Substitutions in a minibinder against EutR

The target was the HTH-type DNA-binding transcriptional activator EutR from Gammaproteobacteria.

Target sequence: MLAMGTMLEEAQPMVSAESVSHQSYRRLLAQAREYVLENSAEPLTVLDLCQQLYVSRRTLQNAFHAILGIGPNAWLKRIRLNAVRRELISPWSERETVKEAAMQWGFWHLGQFATDYQQLFAEKPSMTLHHRLRQWV

Starting binder sequence: MKKPYKILERIIEIMEKYIEEGDFDWDSFIDSLEEEFDDPDSLFQIYNILMDIFEEGGFGGDFDDFFDSDDEEDFKRFLKYMKKYLEELKEE

Computed backbone of the complex, before any changes:
Amino acid sequence: MLAMGTMLEEAQPMVSAESVSHQSYRRLLAQAREYVLENSAEPLTVLDLCQQLYVSRRTLQNAFHAILGIGPNAWLKRIRLNAVRRELISPWSERETVKEAAMQWGFWHLGQFATDYQQLFAEKPSMTLHHRLRQWV
Amino acid sequence: MKKPYKILERIIEIMEKYIEEGDFDWDSFIDSLEEEFDDPDSLFQIYNILMDIFEEGGFGGDFDDFFDSDDEEDFKRFLKYMKKYLEELKEE
Repeated sequence: MLAMGTMLEEAQPMVSAESVSHQSYRRLLAQAREYVLENSAEPLTVLDLCQQLYVSRRTLQNAFHAILGIGPNAWLKRIRLNAVRRELISPWSERETVKEAAMQWGFWHLGQFATDYQQLFAEKPSMTLHHRLRQWV
Repeated sequence: MKKPYKILERIIEIMEKYIEEGDFDWDSFIDSLEEEFDDPDSLFQIYNILMDIFEEGGFGGDFDDFFDSDDEEDFKRFLKYMKKYLEELKEE
């Protein structure tokens, strides 16, 4: 009795539930990216994102994993690593050591930081700083 | 100026209470931290500390997936590495 009605409903929806979820998640990530860009000088947390975007930690986590394959904390860490690199490259930075730049962005465990930095940038943070200093000699 | 070891000492106290009460819900533990530490600088330090401990402790997978943990051994192992991290923070 319901076979034709069920098939018509399946054909009628604009998107499947999974497709609607992905569209919502992509919008959420776009909003998160925009917020981070507008606040790029500030160290942000997952709680900051949740409050700004009006979503729970679990919703944010689900969106990030579905779209990026990484979680929001891992994503924010990459942003912090990029911020440290910008410090190390800039001739106007007040941070004269790798330690100072890393600690500004919440990396106090320098061994782990150096490993993560090299994994992301294929270059040791000390080498990044060395290139800046040679540029100004 | 902040005192990361003081923050970590308090996190350890809160986690010890969770373990003593048999409450192995990671999401609830994080809620307690966010309620206790409502200033942005402390919360930033907390998230960074927890992430470092997760990676050093060899839990595998993604720190963000750890939010679904309700495993007593995960809590105890995490506590072990928090205490190790505390010793490192007290180095001068």

All structures and binding changes described here were computed predictions, and none was measured.

1. The first mutant carried F44W in binder helix 3, where F44 lay against target P43, T45, R80, W105 and G106. Binding was expected to be weaker than that of the starting design, which remained the baseline. The mutant could not be placed reliably on the target, so no contacts explained the result.

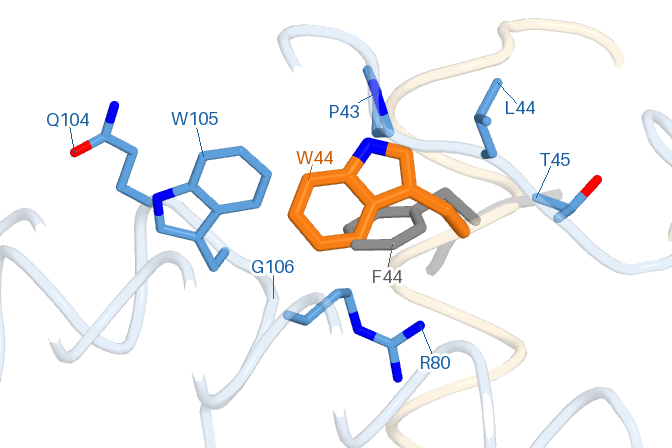
F44W near target P43, T45, R80 and W105, with the old side chain in gray, the new one in orange and target residues in blue. In every panel, a dashed line is a polar contact in that particular model; the text counts only contacts that most of the models share.

2. P4I replaced a proline in binder helix 1 that had no consistent contact with the target. In the prediction, it seemed to favor complex formation relative to the baseline, and it was carried forward. I4 rested against target W108, while binder F44 lost touch with target G106. The branched hydrocarbon probably gave the tryptophan ring a nonpolar partner that proline was too compact to provide.

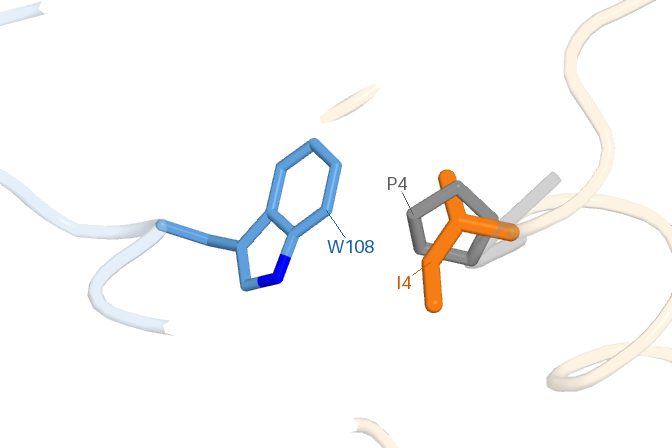
P4I beside target W108.

3. I4L, L43M and N48F were combined. I4 touched target W108, L43 touched target L47, and N48 lay against target R80 and G106, hydrogen bonding to the arginine. Predicted affinity decreased sharply, and the baseline stood. No dependable complex emerged. Phenylalanine cannot reproduce the asparagine's side-chain hydrogen bond, a plausible cost, though the substitutions were not tested separately.

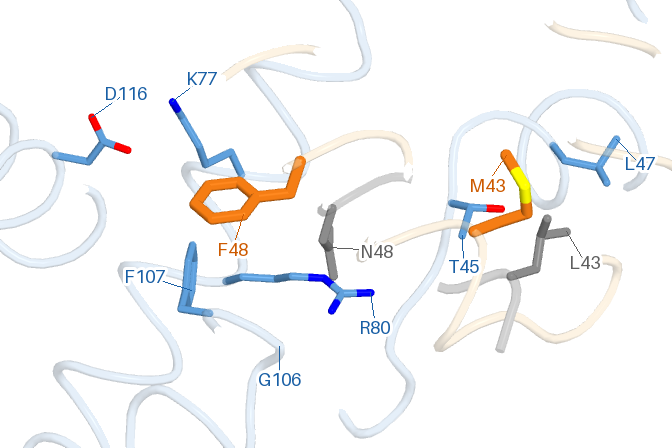
N48F and L43M with target T45, L47, K77, R80 and G106.

4. F44L came with D64H and F67I in the binder loop after helix 3. F44 contacted target P43, T45, R80 and W105; D64 hydrogen bonded to target Q61 and N73; and F67 leaned on target R57. Expected binding was far weaker than the baseline's, and the mutant was dropped. Its placement was uncertain, but losing aromatic surface or removing an acid near the target's arginines could each have contributed.

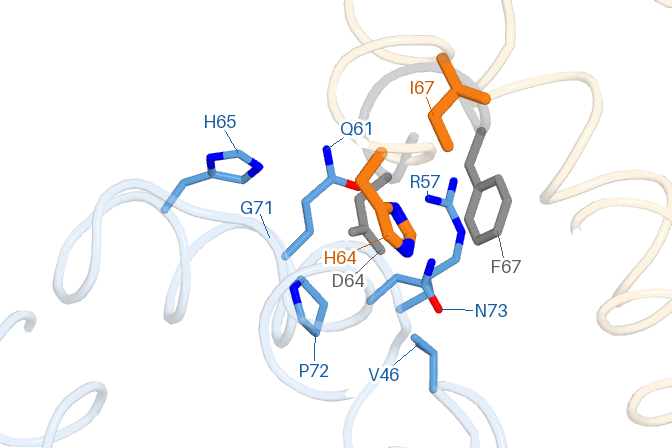
D64H and F67I among target R57, Q61, H65 and N73.

5. P40K, F44W and M51Q all fell in binder helix 3. P40 had no regular partner, F44 occupied the target patch around P43 and W105, and M51 touched target N73, A74 and K77. Together they seemed to strongly favor the modelled complex, and this mutant became the baseline. W44 kept the phenylalanine's contacts and added target L44 and G106, K40 grazed target P43 and D48, and Q51 retained only target N73. Binder E55 and E56 settled against target K77 and Q112, respectively, while binder D27 lost its bonds to target R57. Since F44W alone had been unfavorable in the starting design, any benefit from the larger ring presumably depended on the other substitutions now present.

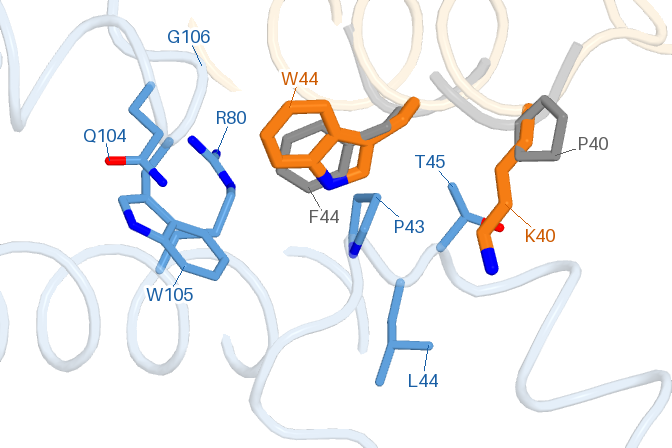
F44W and P40K with target P43, L44, T45, R80, W105 and G106.

6. L89Y changed a leucine in binder helix 4 that touched target W108. Computed affinity decreased greatly, so leucine stayed. Y89 still met W108, but binder Q45 lost its hydrogen bond to that ring, and binder E55 and E56 lost their recent packing, although binder D27 regained target R57. The bulkier tyrosine may have shifted how the binder sat on the target.

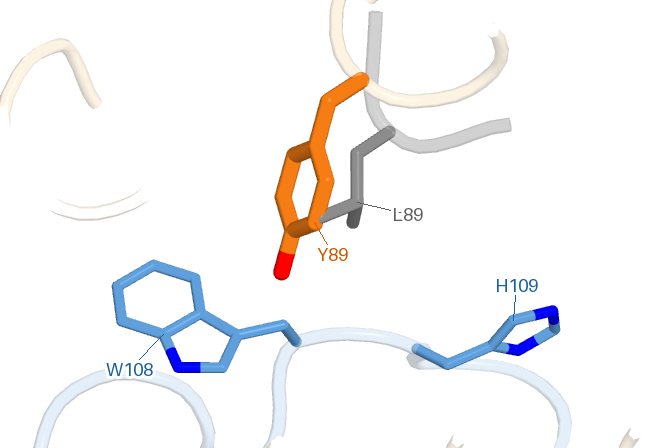
L89Y next to target W108 and H109.

7. Y47W in helix 3 was paired with G61D in the following loop. Y47 lay against target T45 and V46 and hydrogen bonded to target R57, whereas G61 only brushed target A74. The pair was predicted to strongly disfavor complex formation relative to the baseline and was discarded. Neither new residue held a lasting contact, and the salt bridge from binder E34 to target R57 disappeared. Tryptophan lacks the tyrosine hydroxyl and may have fitted poorly, though G61D could also have restricted the loop.

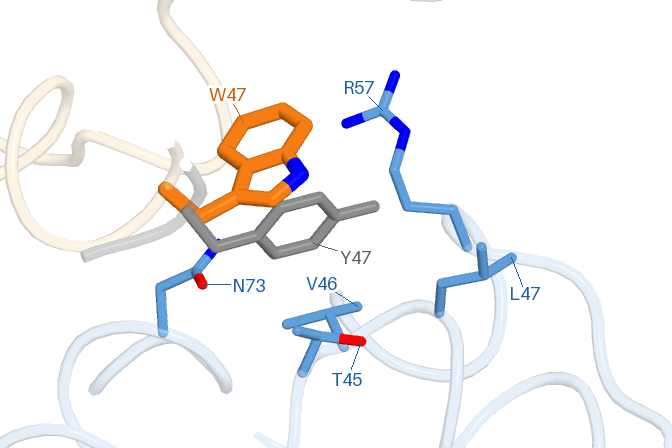
Y47W with target T45, V46, L47, R57 and N73.

8. This mutant combined W44F, D65S and F67L. W44 covered the target patch around P43 and W105, D65 hydrogen bonded to target Q61 and H65, and F67 rested on target R57, R58 and Q61. Predicted affinity fell steeply, leaving the baseline unchanged. No trustworthy arrangement was found. Every substitution shortened a contacting side chain, so the loss could not be assigned to the reversal at position 44 alone.

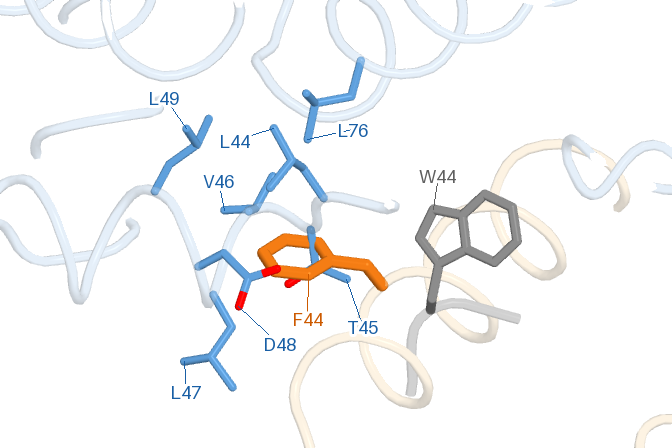
W44F, with the mutant laid onto the earlier design's pose, shown with target L44, T45, V46, L47 and L76.

9. D31E, Q51E and F63L were made together. D31 in helix 2 formed a salt bridge with target R57, while Q51 and the loop residue F63 both touched target N73. Binding was expected to be much weaker than the baseline's, and none was kept. The binder's position was unresolved. A new charge and a lost ring beside target N73 were possible causes, as was the longer acid at binder position 31.

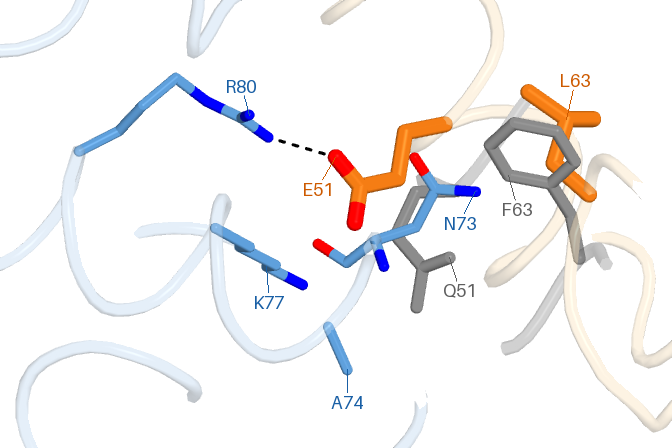
Q51E and F63L near target N73, A74, K77 and R80.

10. Q45R and Y47I altered binder helix 3. Q45 touched and hydrogen bonded to target W108, and Y47 spanned target T45, V46 and R57. The substitutions seemed to heavily disfavor the computed complex, and the baseline was retained. R45 only skimmed target M103, Q104 and G106, I47 scarcely reached target N73, and binder E34 again lost its salt bridge to target R57. Each position had given up both packing and a hydrogen bond, which probably outweighed the contacts gained elsewhere.

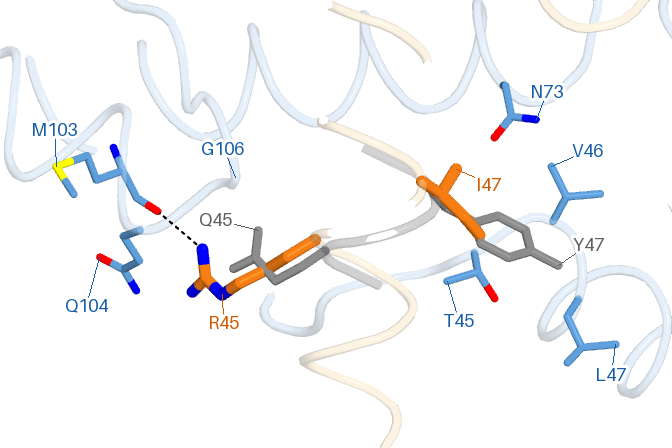
Y47I and Q45R with target T45, V46, N73, M103, Q104 and G106.

11. F67Y added a hydroxyl to the binder ring that lay against target R57, R58 and Q61. Modelled affinity decreased sharply, and F67 stayed. There was no reliable structure to interpret, but this lone substitution suggested that the site had little room for an added polar group.

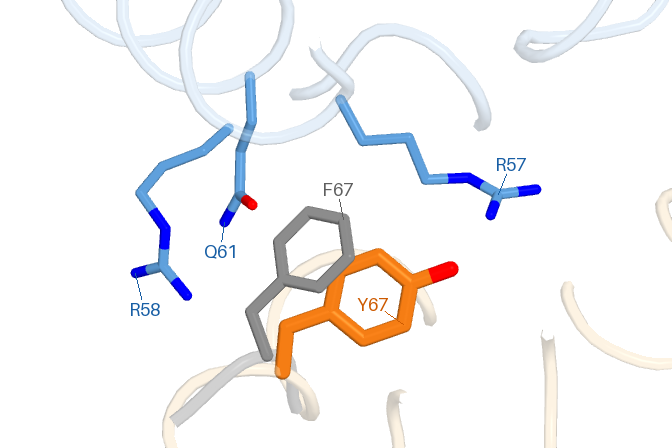
F67Y, with the mutant laid onto the earlier design's pose, beside target R57, R58 and Q61.

12. K40T, L43F and D64H came next. K40 lightly touched target P43 and D48, L43 did the same at target T45 and L47, and D64 made a salt bridge with target R57 and a hydrogen bond with target N73. Expected binding was far weaker than the baseline's, so the mutant was set aside without a credible bound structure. Both mutants containing D64H had fared badly, consistent with a need for the acid, although neither isolated it.

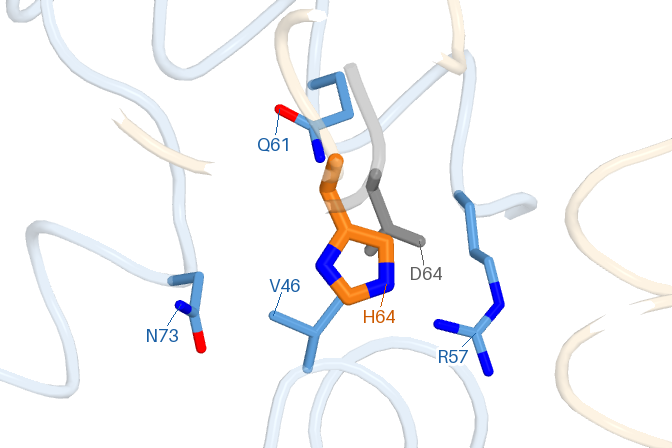
D64H with target V46, R57, Q61 and N73.

13. Y47E and Q51H replaced the tyrosine contacting target T45, V46 and R57 and the glutamine contacting target N73. Relative to the baseline, they were predicted to greatly disfavor complex formation and were not kept. The new contacts could not be established. Glutamate might in principle pair with target R57, but it would lack the ring that covered target T45 and V46; the histidine's share remained unknown.

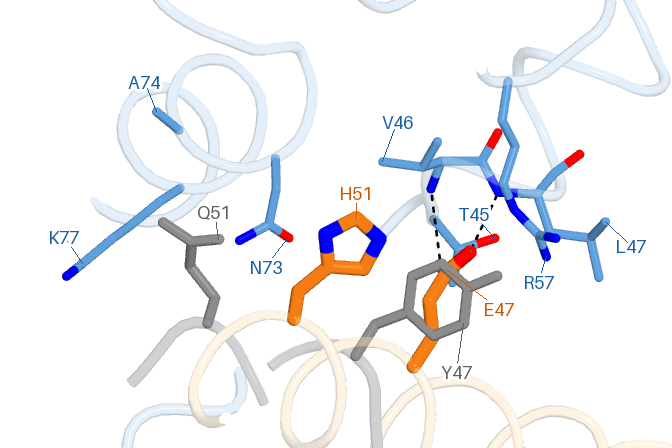
Y47E and Q51H among target T45, V46, R57, N73 and K77.

14. Q45N and E56Q both lay in binder helix 3. Q45 hydrogen bonded to target W108, while E56 hydrogen bonded to target H109 and touched target Q112. Predicted affinity increased, making this the baseline. N45 preserved both the hydrogen bond and the packing at target W108, whereas Q56 made only glancing contacts. Binder D52 gained a salt bridge with target K77, despite also nearing the like-charged target D116. The shorter amide may have let the helix sit closer, or removing the negative charge may have helped.

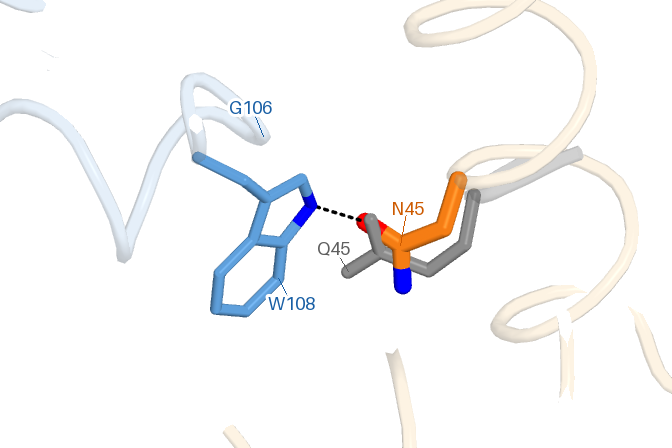
Q45N beside target G106 and W108.

15. Y85Q replaced a tyrosine in binder helix 4 that leaned on target H109. Binding was expected to be on par with that of the baseline, which was left as it was. Q85 just brushed target W108 and H109. Binder M1 lost contact with target W108 and binder N45 lost its hydrogen bond there, but binder D52 gained both kinds of contact, perhaps compensating.

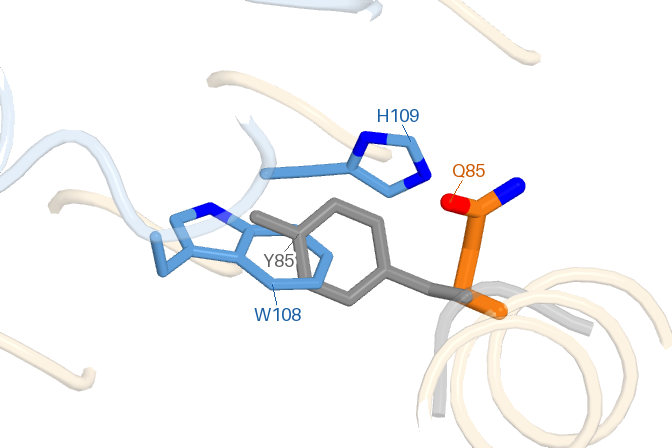
Y85Q near target W108 and H109.

16. D27E in helix 2 accompanied Q56A in helix 3. D27 by now had no persistent target contact, and Q56 only grazed target H109 and Q112. The pair seemed to favor the modelled complex relative to the baseline and was carried forward. E27 faintly touched target R58, and A56 faintly touched target Q112. Binder Y47 gained packing against target R57, as did binder F67 against target R57 and R58, so the benefit may have been indirect.

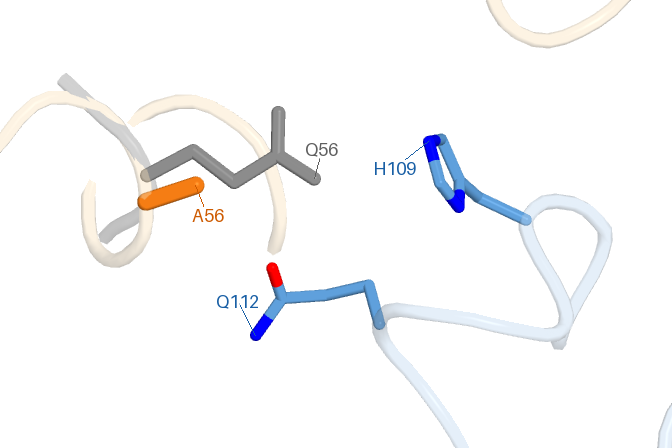
Q56A with target H109 and Q112.

17. F67L and D68N changed the binder loop, where F67 lay across target R57, R58 and Q61 and D68 formed a salt bridge with target R58. Computed affinity decreased greatly, and the baseline held. L67 made only slight contact with target N73. N68 touched target R58 and hydrogen bonded to target Q61, but without the charge pairing, and binder Y47 lost its hold on target R57. Removing both ring and acid probably loosened the fit around these arginines.

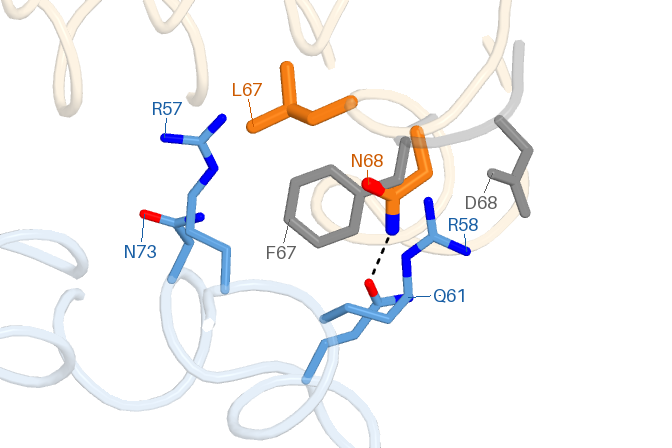
F67L and D68N among target R57, R58, Q61 and N73.

The best design overall was mutant 16, carrying P4I, D27E, P40K, F44W, Q45N, M51Q and E56A. It was predicted to bind far better than the starting design, with a confidently modelled interface.

Final binder sequence: MKKIYKILERIIEIMEKYIEEGDFDWESFIDSLEEEFDDKDSLWNIYNILQDIFEAGGFGGDFDDFFDSDDEEDFKRFLKYMKKYLEELKEE

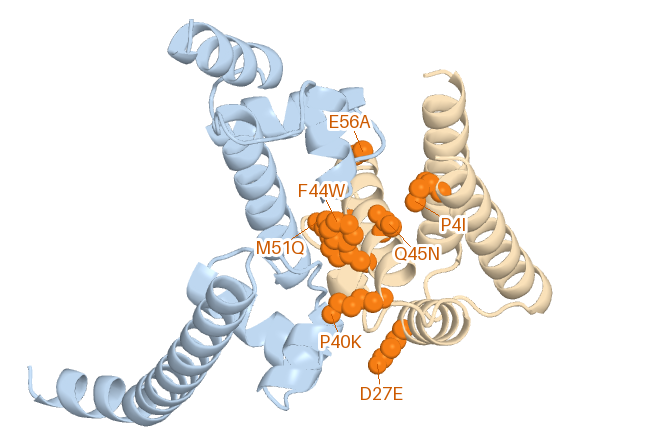
The final complex, with the target in pale blue, the binder in pale orange and side chains that differ from the start as orange spheres.

The predictions favored a binder whose helix 3 presented W44 to the target patch around P43 and W105, Y47 to target T45 and R57, and N48 to target R80. Tryptophan at position 44 was favored only in company with I4, K40 and Q51. Target W108 was best served by aliphatic side chains at binder positions 4 and 89 and a hydrogen-bonding amide at 45. Target R57, R58 and K77 were matched by acids at binder positions 34, 52, 55, 64 and 68, with binder F67 lying against the arginines. Binder position 85 tolerated glutamine, and alanine sufficed at 56.

The clearest things to avoid in the predictions were tyrosines at binder positions 67 and 89. Replacing binder Y47, shrinking F67 or removing the loop's acids also accompanied large predicted losses, though always alongside other substitutions.